# Side-chain replacements in a nanobody against antibiotic biosynthesis monooxygenase

Our target was antibiotic biosynthesis monooxygenase from Alphaproteobacteria.

Target sequence: MLILAGTVRLPPENLPAARLVIARMVAASRAEPGCIAYSFAEDLEEPGLLRIFEVFRDREAQQAHAASQHMKDWRATWEDLGIGDKQITHYEVLATAES

Starting nanobody, numbered sequentially along the chain: QLQLVESGGGLVQPGGSLRLSCEASGFDFRFAPLGWYRQAPGKQRELVAFILGEYIIRYADSVKGRFTISRDNAKNTVYLQMNSLRPEDTAIYYCAKRNAGEDGRPSDDYNYWGKGTPVTVSS

Predicted complex (target, then binder):
């Protein structure tokens, strides 16, 4: 199981456009067979800070996601949305947790 | 297949108006970053106007207040309304779908370009 978690930033004035583009990209990502969880969230304290949490079955699933058309379309908007300061960490984890 | 087809160019007198159209197909039109560029003889191609969705619109300083970019999602068409035209606006005008490399960095080399529509502003 592979987790990608972190943040990106954009100018807060671009949030209305970003919400539109991100919603489409997130919906398509969640429909991928190997995608277990996928979300972008706005930080309540810092306008323009987006918190990212993605979970894939394995590395092959994450590579298929990265090569998808909806991810190519999303990357094509980054400059125009002002997406920057990308800080994403990859975690390789066991799926089973003992409580 | 991705296509961008410009139309509406022509010869016009200074102070006149033209409306350029770009019909798009082969991609998700509503969410793509789209732009109008122009290339005058002996000059580099430059961005004139840009639209992403209905929220982000940008213009080159040289055309602000005279040109308006707009879109019609039902027709998959982006427009450039050009008013108060000047001889300096003479160029080939290109429609582009803006693209980026895998790192998200844009380059004109990654863009898909239409074939262009010529605009001549002369007395």
């Amino acid at each position: 199981m592979l987790i990608l978690a972190g943040t990106v930033r954009l100018p807060p004035e671009n949030l209305p456009a970003a919400r539109l583009v991100i919603a489409r990209m997130v919906a398509a990502s969640r429909a991928e067979p190997g995608c277990i969880a996928y979300s972008f969230a706005e930080d309540l304290e810092e306008p323009g800070l987006l918190r990212i949490f993605e979970v894939f079955r394995d590395r092959e699933a994450q590579q298929a996601h990265a090569a998808s058309q909806h991810m190519k379309d999303w990357r094509a908007t980054w400059e125009d949305l002002g997406i920057g300061d990308k800080q994403i960490t990859h975690y390789e984890v066991l799926a089973t947790a003992e409580s | 297949q991705l296509q961008l087809v410009e139309s509406g160019g022509g010869l016009v007198q200074p102070g006149g108006s033209l409306r350029l159209s770009c019909e798009a197909s082969g991609f998700d039109f509503r969410f793509a970053p789209l732009g109008w560029y122009r290339q005058a003889p002996g000059k580099q191609r430059e961005l004139v106007a840009f639209i992403l969705g209905e929220y982000i619109i940008r213009y080159a300083d040289s055309v602000k207040g005279r040109f308006t970019i707009s879109r019609d999602n039902a027709k998959n068409t982006v427009y450039l309304q050009m008013n108060s035209l000047r001889p300096e606006d003479t160029a080939i005008y290109y429609c582009a779908k803006r693209n980026a490399g895998e790192d998200g960095r844009p380059s004109d080399d990654y863009n898909y370009w239409g074939k262009g529509t010529p605009v001549t502003v002369s007395s």

Every binding verdict here, like every structure, came from a computed prediction rather than a measurement.

## P33L

The first mutant put leucine in place of the binder's P33, a CDR1 proline that rested against target residues A76 and T77. The predicted verdict was destabilizing for binding, so the starting design remained the current lead.

The mutant could not be placed reliably on the target, which left no new contacts to inspect. Proline is compact and restrains the backbone, and leucine may have spoiled a close fit against the helix.

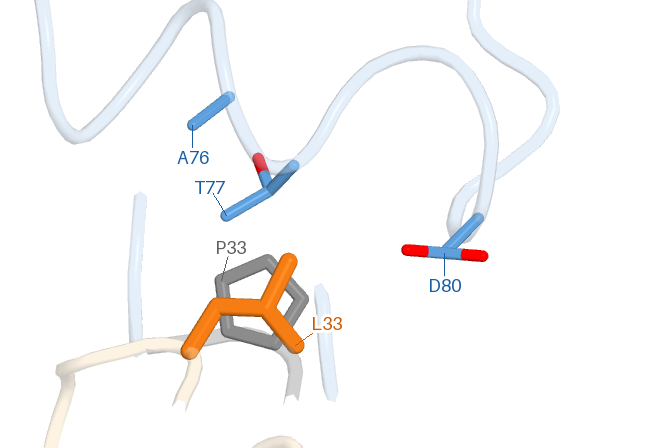
P33L beside target A76, T77 and D80, with the old side chain in gray, the new one in orange and the target residues in blue. These views use one predicted model apiece and draw its polar contacts as dashes; the description keeps to bonds found in a majority of the models.

## L52F

In CDR2, the binder's L52 lay against target T77 and L81, and this mutant made it phenylalanine. Binding was predicted to weaken relative to the current lead, and leucine stayed.

No trustworthy bound structure emerged. Both side chains are hydrophobic, so the difficulty was probably the size or rigid shape of the ring.

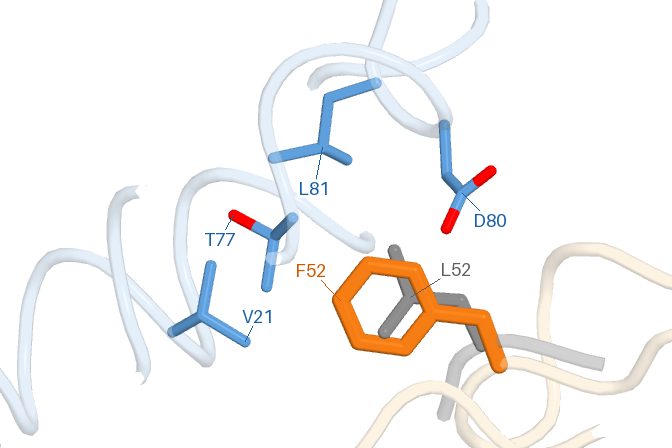
L52F with target V21, T77, D80 and L81.

## D28Y

Next, tyrosine replaced the binder's D28, a CDR1 aspartate that leaned on target R24 and formed a salt bridge with it. Predicted affinity went down, and the replacement was dropped.

The binding geometry was uncertain, but a neutral tyrosine cannot pair its charge with arginine, making the lost bridge a plausible cause.

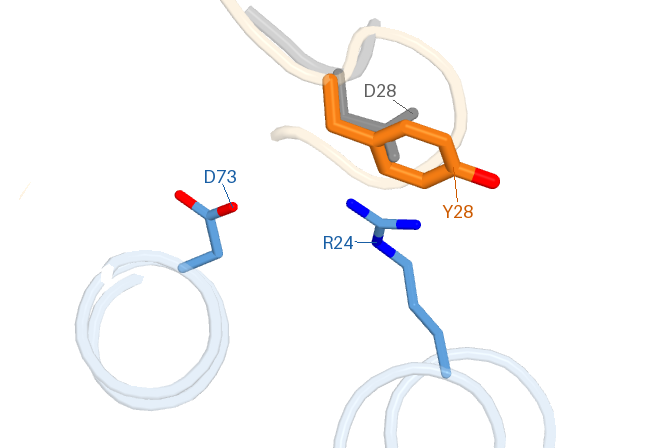
D28Y near target R24 and D73.

## I57P+A100S+D103G

Three binder positions changed together here. I57 in CDR2 had no consistent partner, while in CDR3, A100 grazed target R75 and A76 and D103 grazed target W78. Adding these replacements was expected to make binding much weaker, and none was kept.

There was no dependable model of the complex, and the faint original contacts did not explain the loss. Proline might have distorted the backbone, or glycine loosened a loop, but their effects could not be separated.

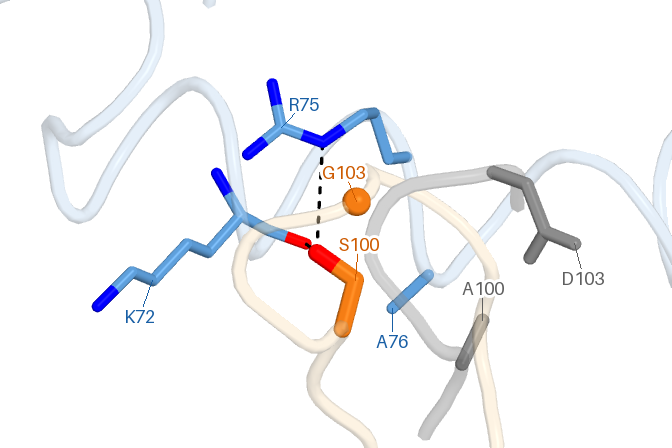
A100S+D103G with target K72, R75 and A76.

## I56L

The binder's I56, in CDR2, sat against target N14, A17 and L81, and here it became its isomer, leucine. The computed verdict was stabilizing, and this mutant became the current lead.

L56 touched the same three residues, while the binder's R58 lost its salt bridge to target D80, so the contacts alone did not account for the gain. Moving the branch point one carbon outward may have let the side chain settle more comfortably.

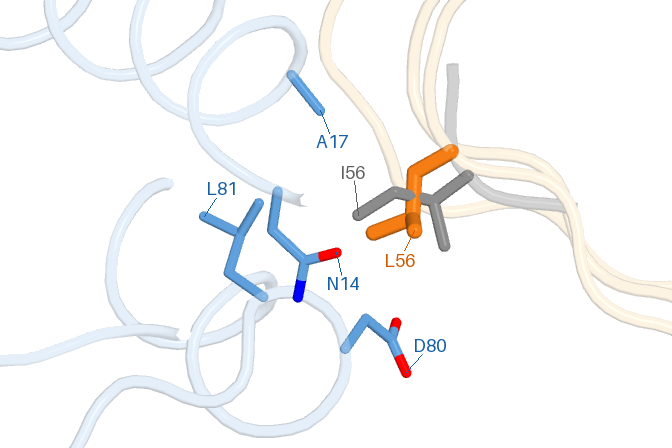
I56L among target N14, A17, D80 and L81.

## G53L+L56I+A100T

This mutant restored isoleucine at binder position 56, where leucine met target N14, A17 and L81. It also changed CDR2's G53, which brushed target L20, and CDR3's A100, which brushed target R75 and A76. Predicted binding was greatly weakened relative to the current lead, which stood.

The complex could not be modelled with confidence. Undoing I56L probably contributed, though the other two replacements could not be judged individually.

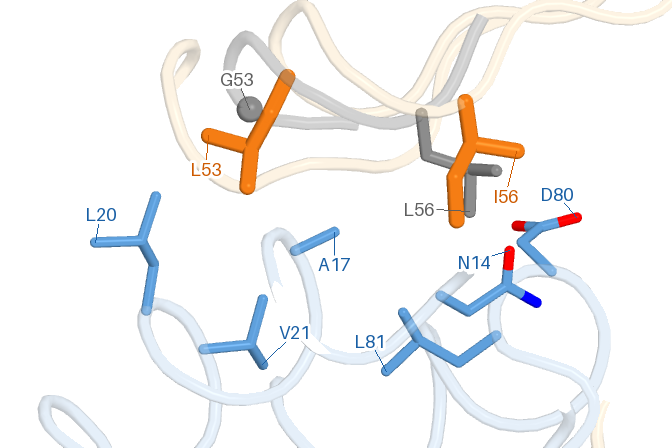
G53L+L56I with target N14, A17, L20, V21, D80 and L81.

## L56H

Histidine then took the place of the binder's L56, against target N14, A17 and L81. Predicted affinity fell sharply, and leucine was retained.

No convincing bound arrangement was found. A polar ring was probably a poor match for the nonpolar side chains of target A17 and L81.

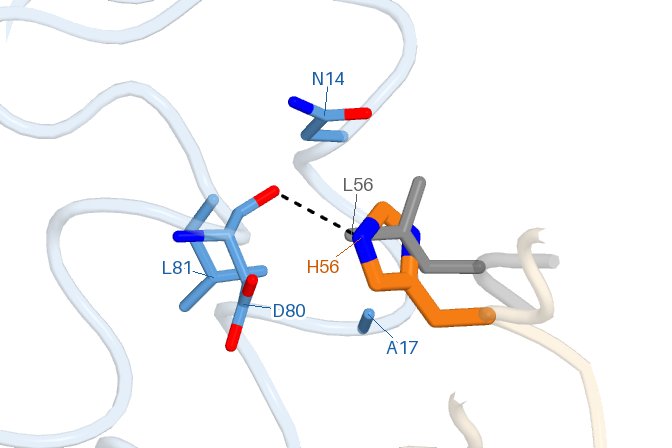
L56H among target N14, A17, D80 and L81.

## L52F+L56I+N99E

Here the binder changed at L52, which contacted target T77 and L81, at L56, which contacted target N14, A17 and L81, and at CDR3's N99, which skimmed target K72 and A76. Adding this set was expected to make binding far weaker, so it was discarded.

F52 reached target V21 and D80 as well as its old partners, I56 lost target L81, and E99 only skimmed target A76. The binder's A100 settled against target R75 and A76, while its E102 lost a backbone hydrogen bond to R75. Phenylalanine at 52 and isoleucine at 56 had each already fared worse than leucine, so both were likely contributors, despite the ring's extra contacts.

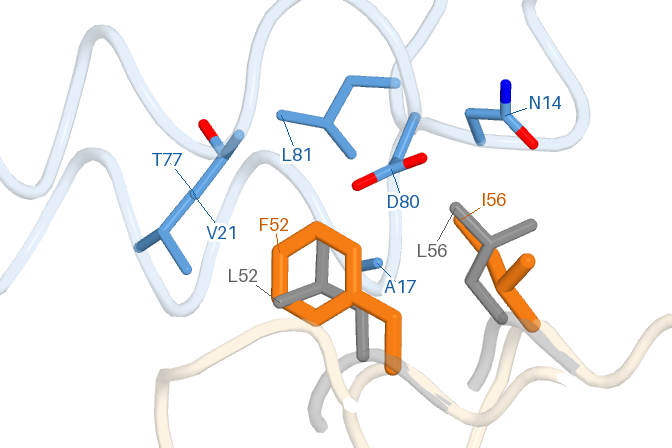
L52F+L56I with target N14, A17, V21, T77, D80 and L81.

## Y55I+R98K+N99E

Before these replacements, the binder's Y55 in CDR2 covered target P16 and A17. In CDR3, R98 formed a salt bridge with target D80, and N99 lightly touched target K72 and A76. The mutant was predicted to destabilize binding and was not carried forward.

I55 touched target A17 and L20, K98 kept the bridge, and E99 came close to the negative target D73. Elsewhere, binder R58 and K97 gained bridges to target D80 and D73 respectively, and binder L52 reached target V21. Binder L56 lost target N14, and binder E102 lost its backbone hydrogen bond to target R75. Charge repulsion may have hurt, but too much moved to blame one replacement.

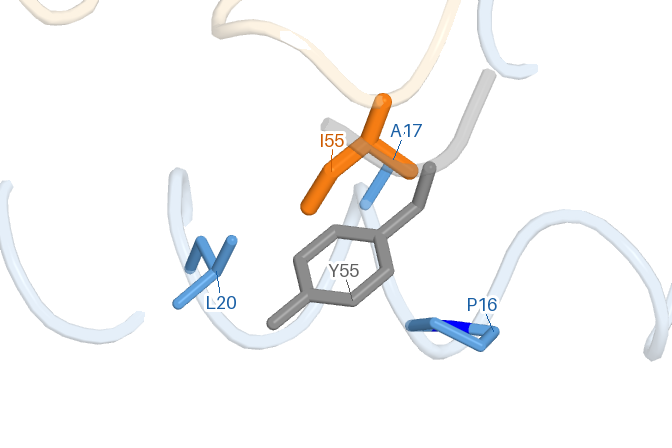
Y55I beside target P16, A17 and L20.

## R58Y

In the current lead, CDR2's R58 made only glancing contact with target N14 and D80. With tyrosine there, the computed call was much weaker binding, and arginine stayed.

Y58 found no lasting partner, while the binder's P33 gained contact with target A76. These small shifts did not explain so large a loss. Perhaps arginine's positive charge had helped at a distance, near the acidic target D80.

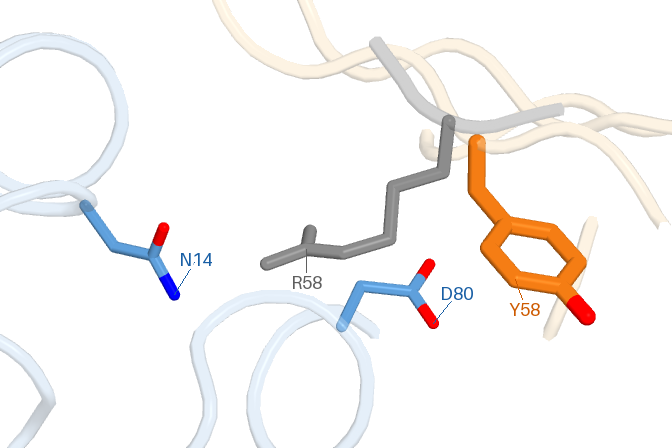
R58Y near target N14 and D80.

## P33T

Back in CDR1, the binder's P33, now resting on target T77, became threonine. Predicted affinity dropped steeply, so proline was kept.

The mutant had no reliable placement on the target. Since both hydrophobic leucine and small, polar threonine had lost here, proline's particular shape or backbone restraint seemed to matter.

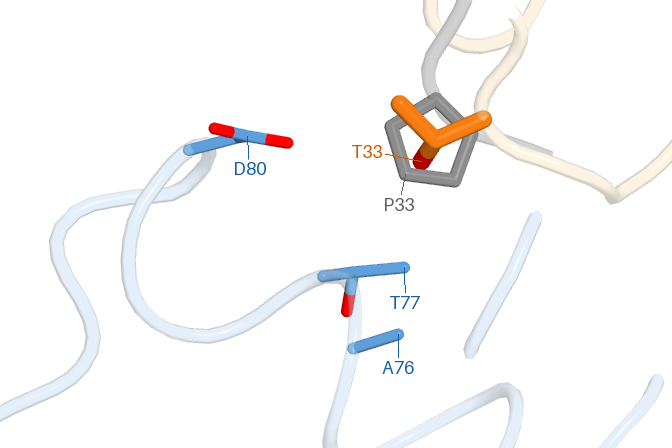
P33T beside target A76, T77 and D80.

## F50K

The binder's F50, in CDR2, laid its ring against target D80, and this mutant substituted lysine. Adding F50K was expected to make binding tighter, and the current lead now carried F50K+I56L.

K50 formed a salt bridge with target D80. Binder P33 gained target A76 and binder L52 gained target D80, although binder Y55 let go of target P16 and A17. A positive amine probably suited this acidic spot better than a nonpolar ring.

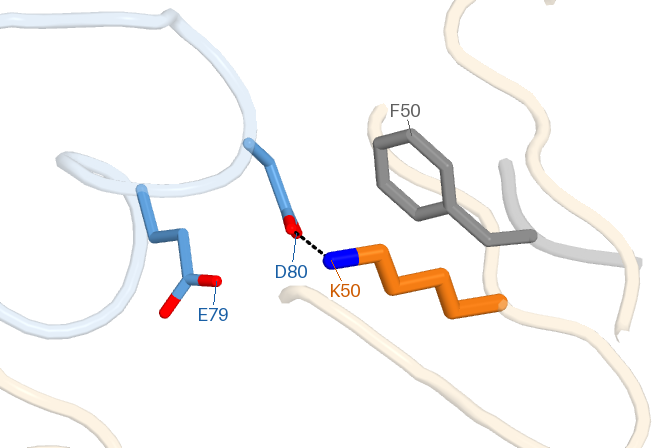
F50K with target E79 and D80.

## R30E

This replacement reversed the charge of the binder's R30, a CDR1 residue with no regular target contact. The predicted verdict was roughly neutral, and the current lead was unchanged.

E30 likewise had no steady partner, so the position was probably too far from the target for its charge to matter much.

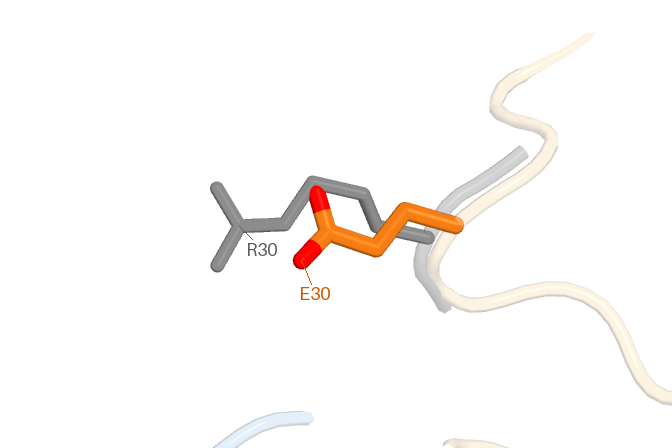
R30E, with no target residue close enough to be drawn.

## R98N

Asparagine next replaced the binder's R98, the CDR3 arginine bridged to target D80. Modelled binding weakened relative to the current lead, and arginine remained.

N98 merely grazed target A76. Shorter and uncharged, it gave up the salt bridge, which was the likely reason for the loss.

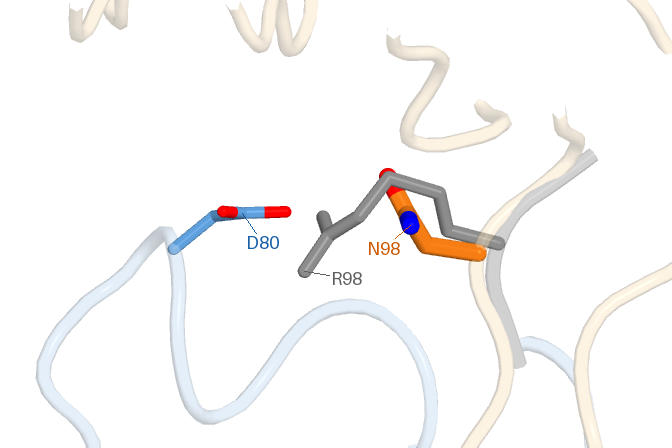
R98N near target D80.

## D28E+K97Y+P106R

This mutant altered three binder contacts: CDR1's D28 touched and bridged to target R24, CDR3's K97 bridged to target D73, and CDR3's P106 lay against target E79. Predicted affinity went far down, and all three replacements were dropped.

The bound structure was too uncertain to interpret. Removing lysine's charge, lengthening the acid or losing proline's rigidity could each have contributed.

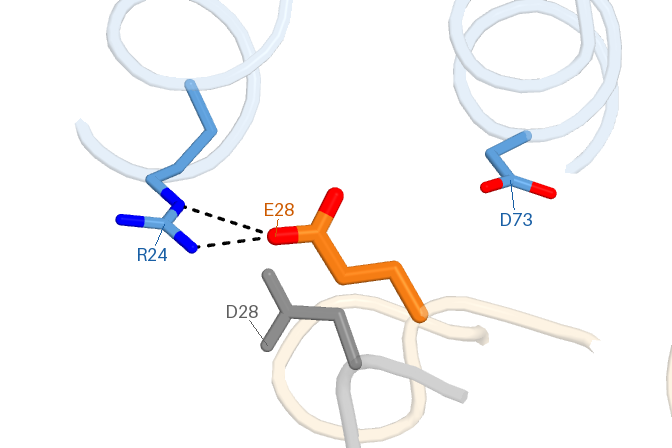
D28E with target R24 and D73.

## A100K

The binder's small A100, at the fringe of target R75 and A76, became lysine. Adding this replacement was expected to weaken binding greatly, and it was set aside.

K100 only brushed target A76. Binder Y55 regained target P16 and A17, and binder R98 met target A76, but binder P33 and L52 lost target A76 and D80 respectively. A long, positive side chain may have been unwelcome near target R75 and shifted the whole interface.

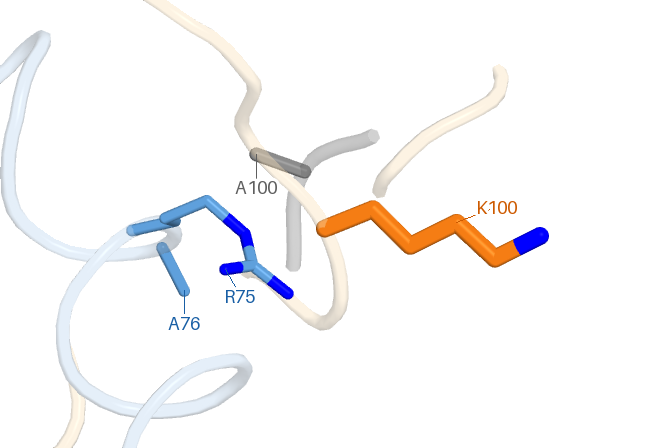
A100K beside target R75 and A76.

## R30E+G53L+A100T

In the current lead, neither CDR1's R30 nor CDR2's G53 held a steady target contact, and CDR3's A100 just skimmed target R75 and A76. The predicted verdict on replacing all three was stabilizing, and this mutant became the current lead.

L53 nestled against target A17 and L20, E30 still had no partner, and T100 kept alanine's light contacts. Binder Y55 regained target A17. Binder D28 lost its close packing on target R24 but kept the salt bridge, and binder K50 lost its bridge to target D80.

The new hydrophobic contact at 53 was a plausible source of the gain, though no mutant isolated it. G53L+A100T had also appeared in a heavily losing mutant that had I56, F50 and R30, so the surrounding sequence evidently mattered.

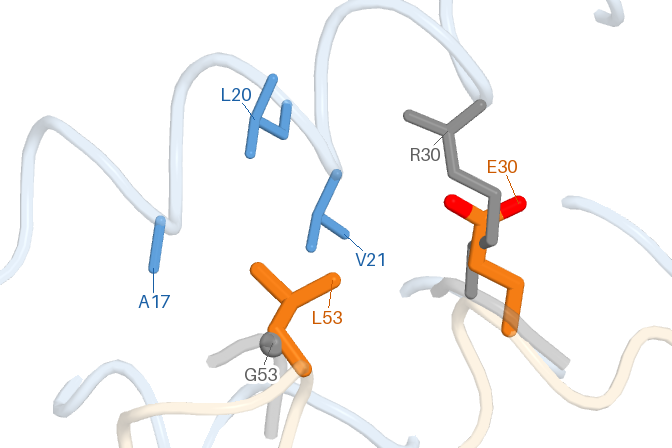
R30E+G53L, with target A17, L20 and V21.

## F50K+I56L with R30E+G53L+A100T

The best design overall carried these five replacements. It was predicted to bind far better than the start, with a confidently modelled interface.

Final sequence: QLQLVESGGGLVQPGGSLRLSCEASGFDFEFAPLGWYRQAPGKQRELVAKILLEYLIRYADSVKGRFTISRDNAKNTVYLQMNSLRPEDTAIYYCAKRNTGEDGRPSDDYNYWGKGTPVTVSS

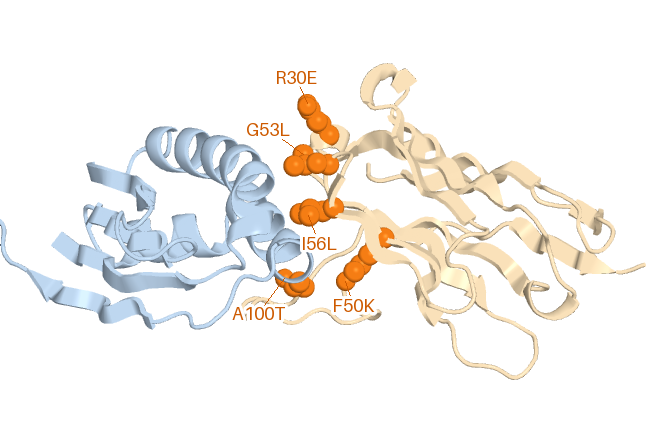
The whole final complex, with the target in pale blue, the binder in pale orange and the side chains that differ from the start as orange spheres.

So what did this target want from a binder? The predictions favored well-fitted hydrophobic side chains on the helical surface around target A17, L20, V21, T77 and L81. On the binder, that meant leucines at 52 and 56, probably another at 53, and proline at 33 against target A76 and T77. Binder F31, Y55 and P106 added contacts, though none was tested alone.

They also favored positive side chains facing target E79 and D80. In the final model, binder K50 paired with E79 and binder R98 with both, and arginine was preferred to tyrosine at binder position 58. Opposite target R24, the preference was for the binder's negative D28.

The things to avoid, by these predictions, were phenylalanine at binder position 52, histidine or isoleucine at 56, and lysine at 100, along with giving up the proline at 33 or the charges at 28, 58 and 98.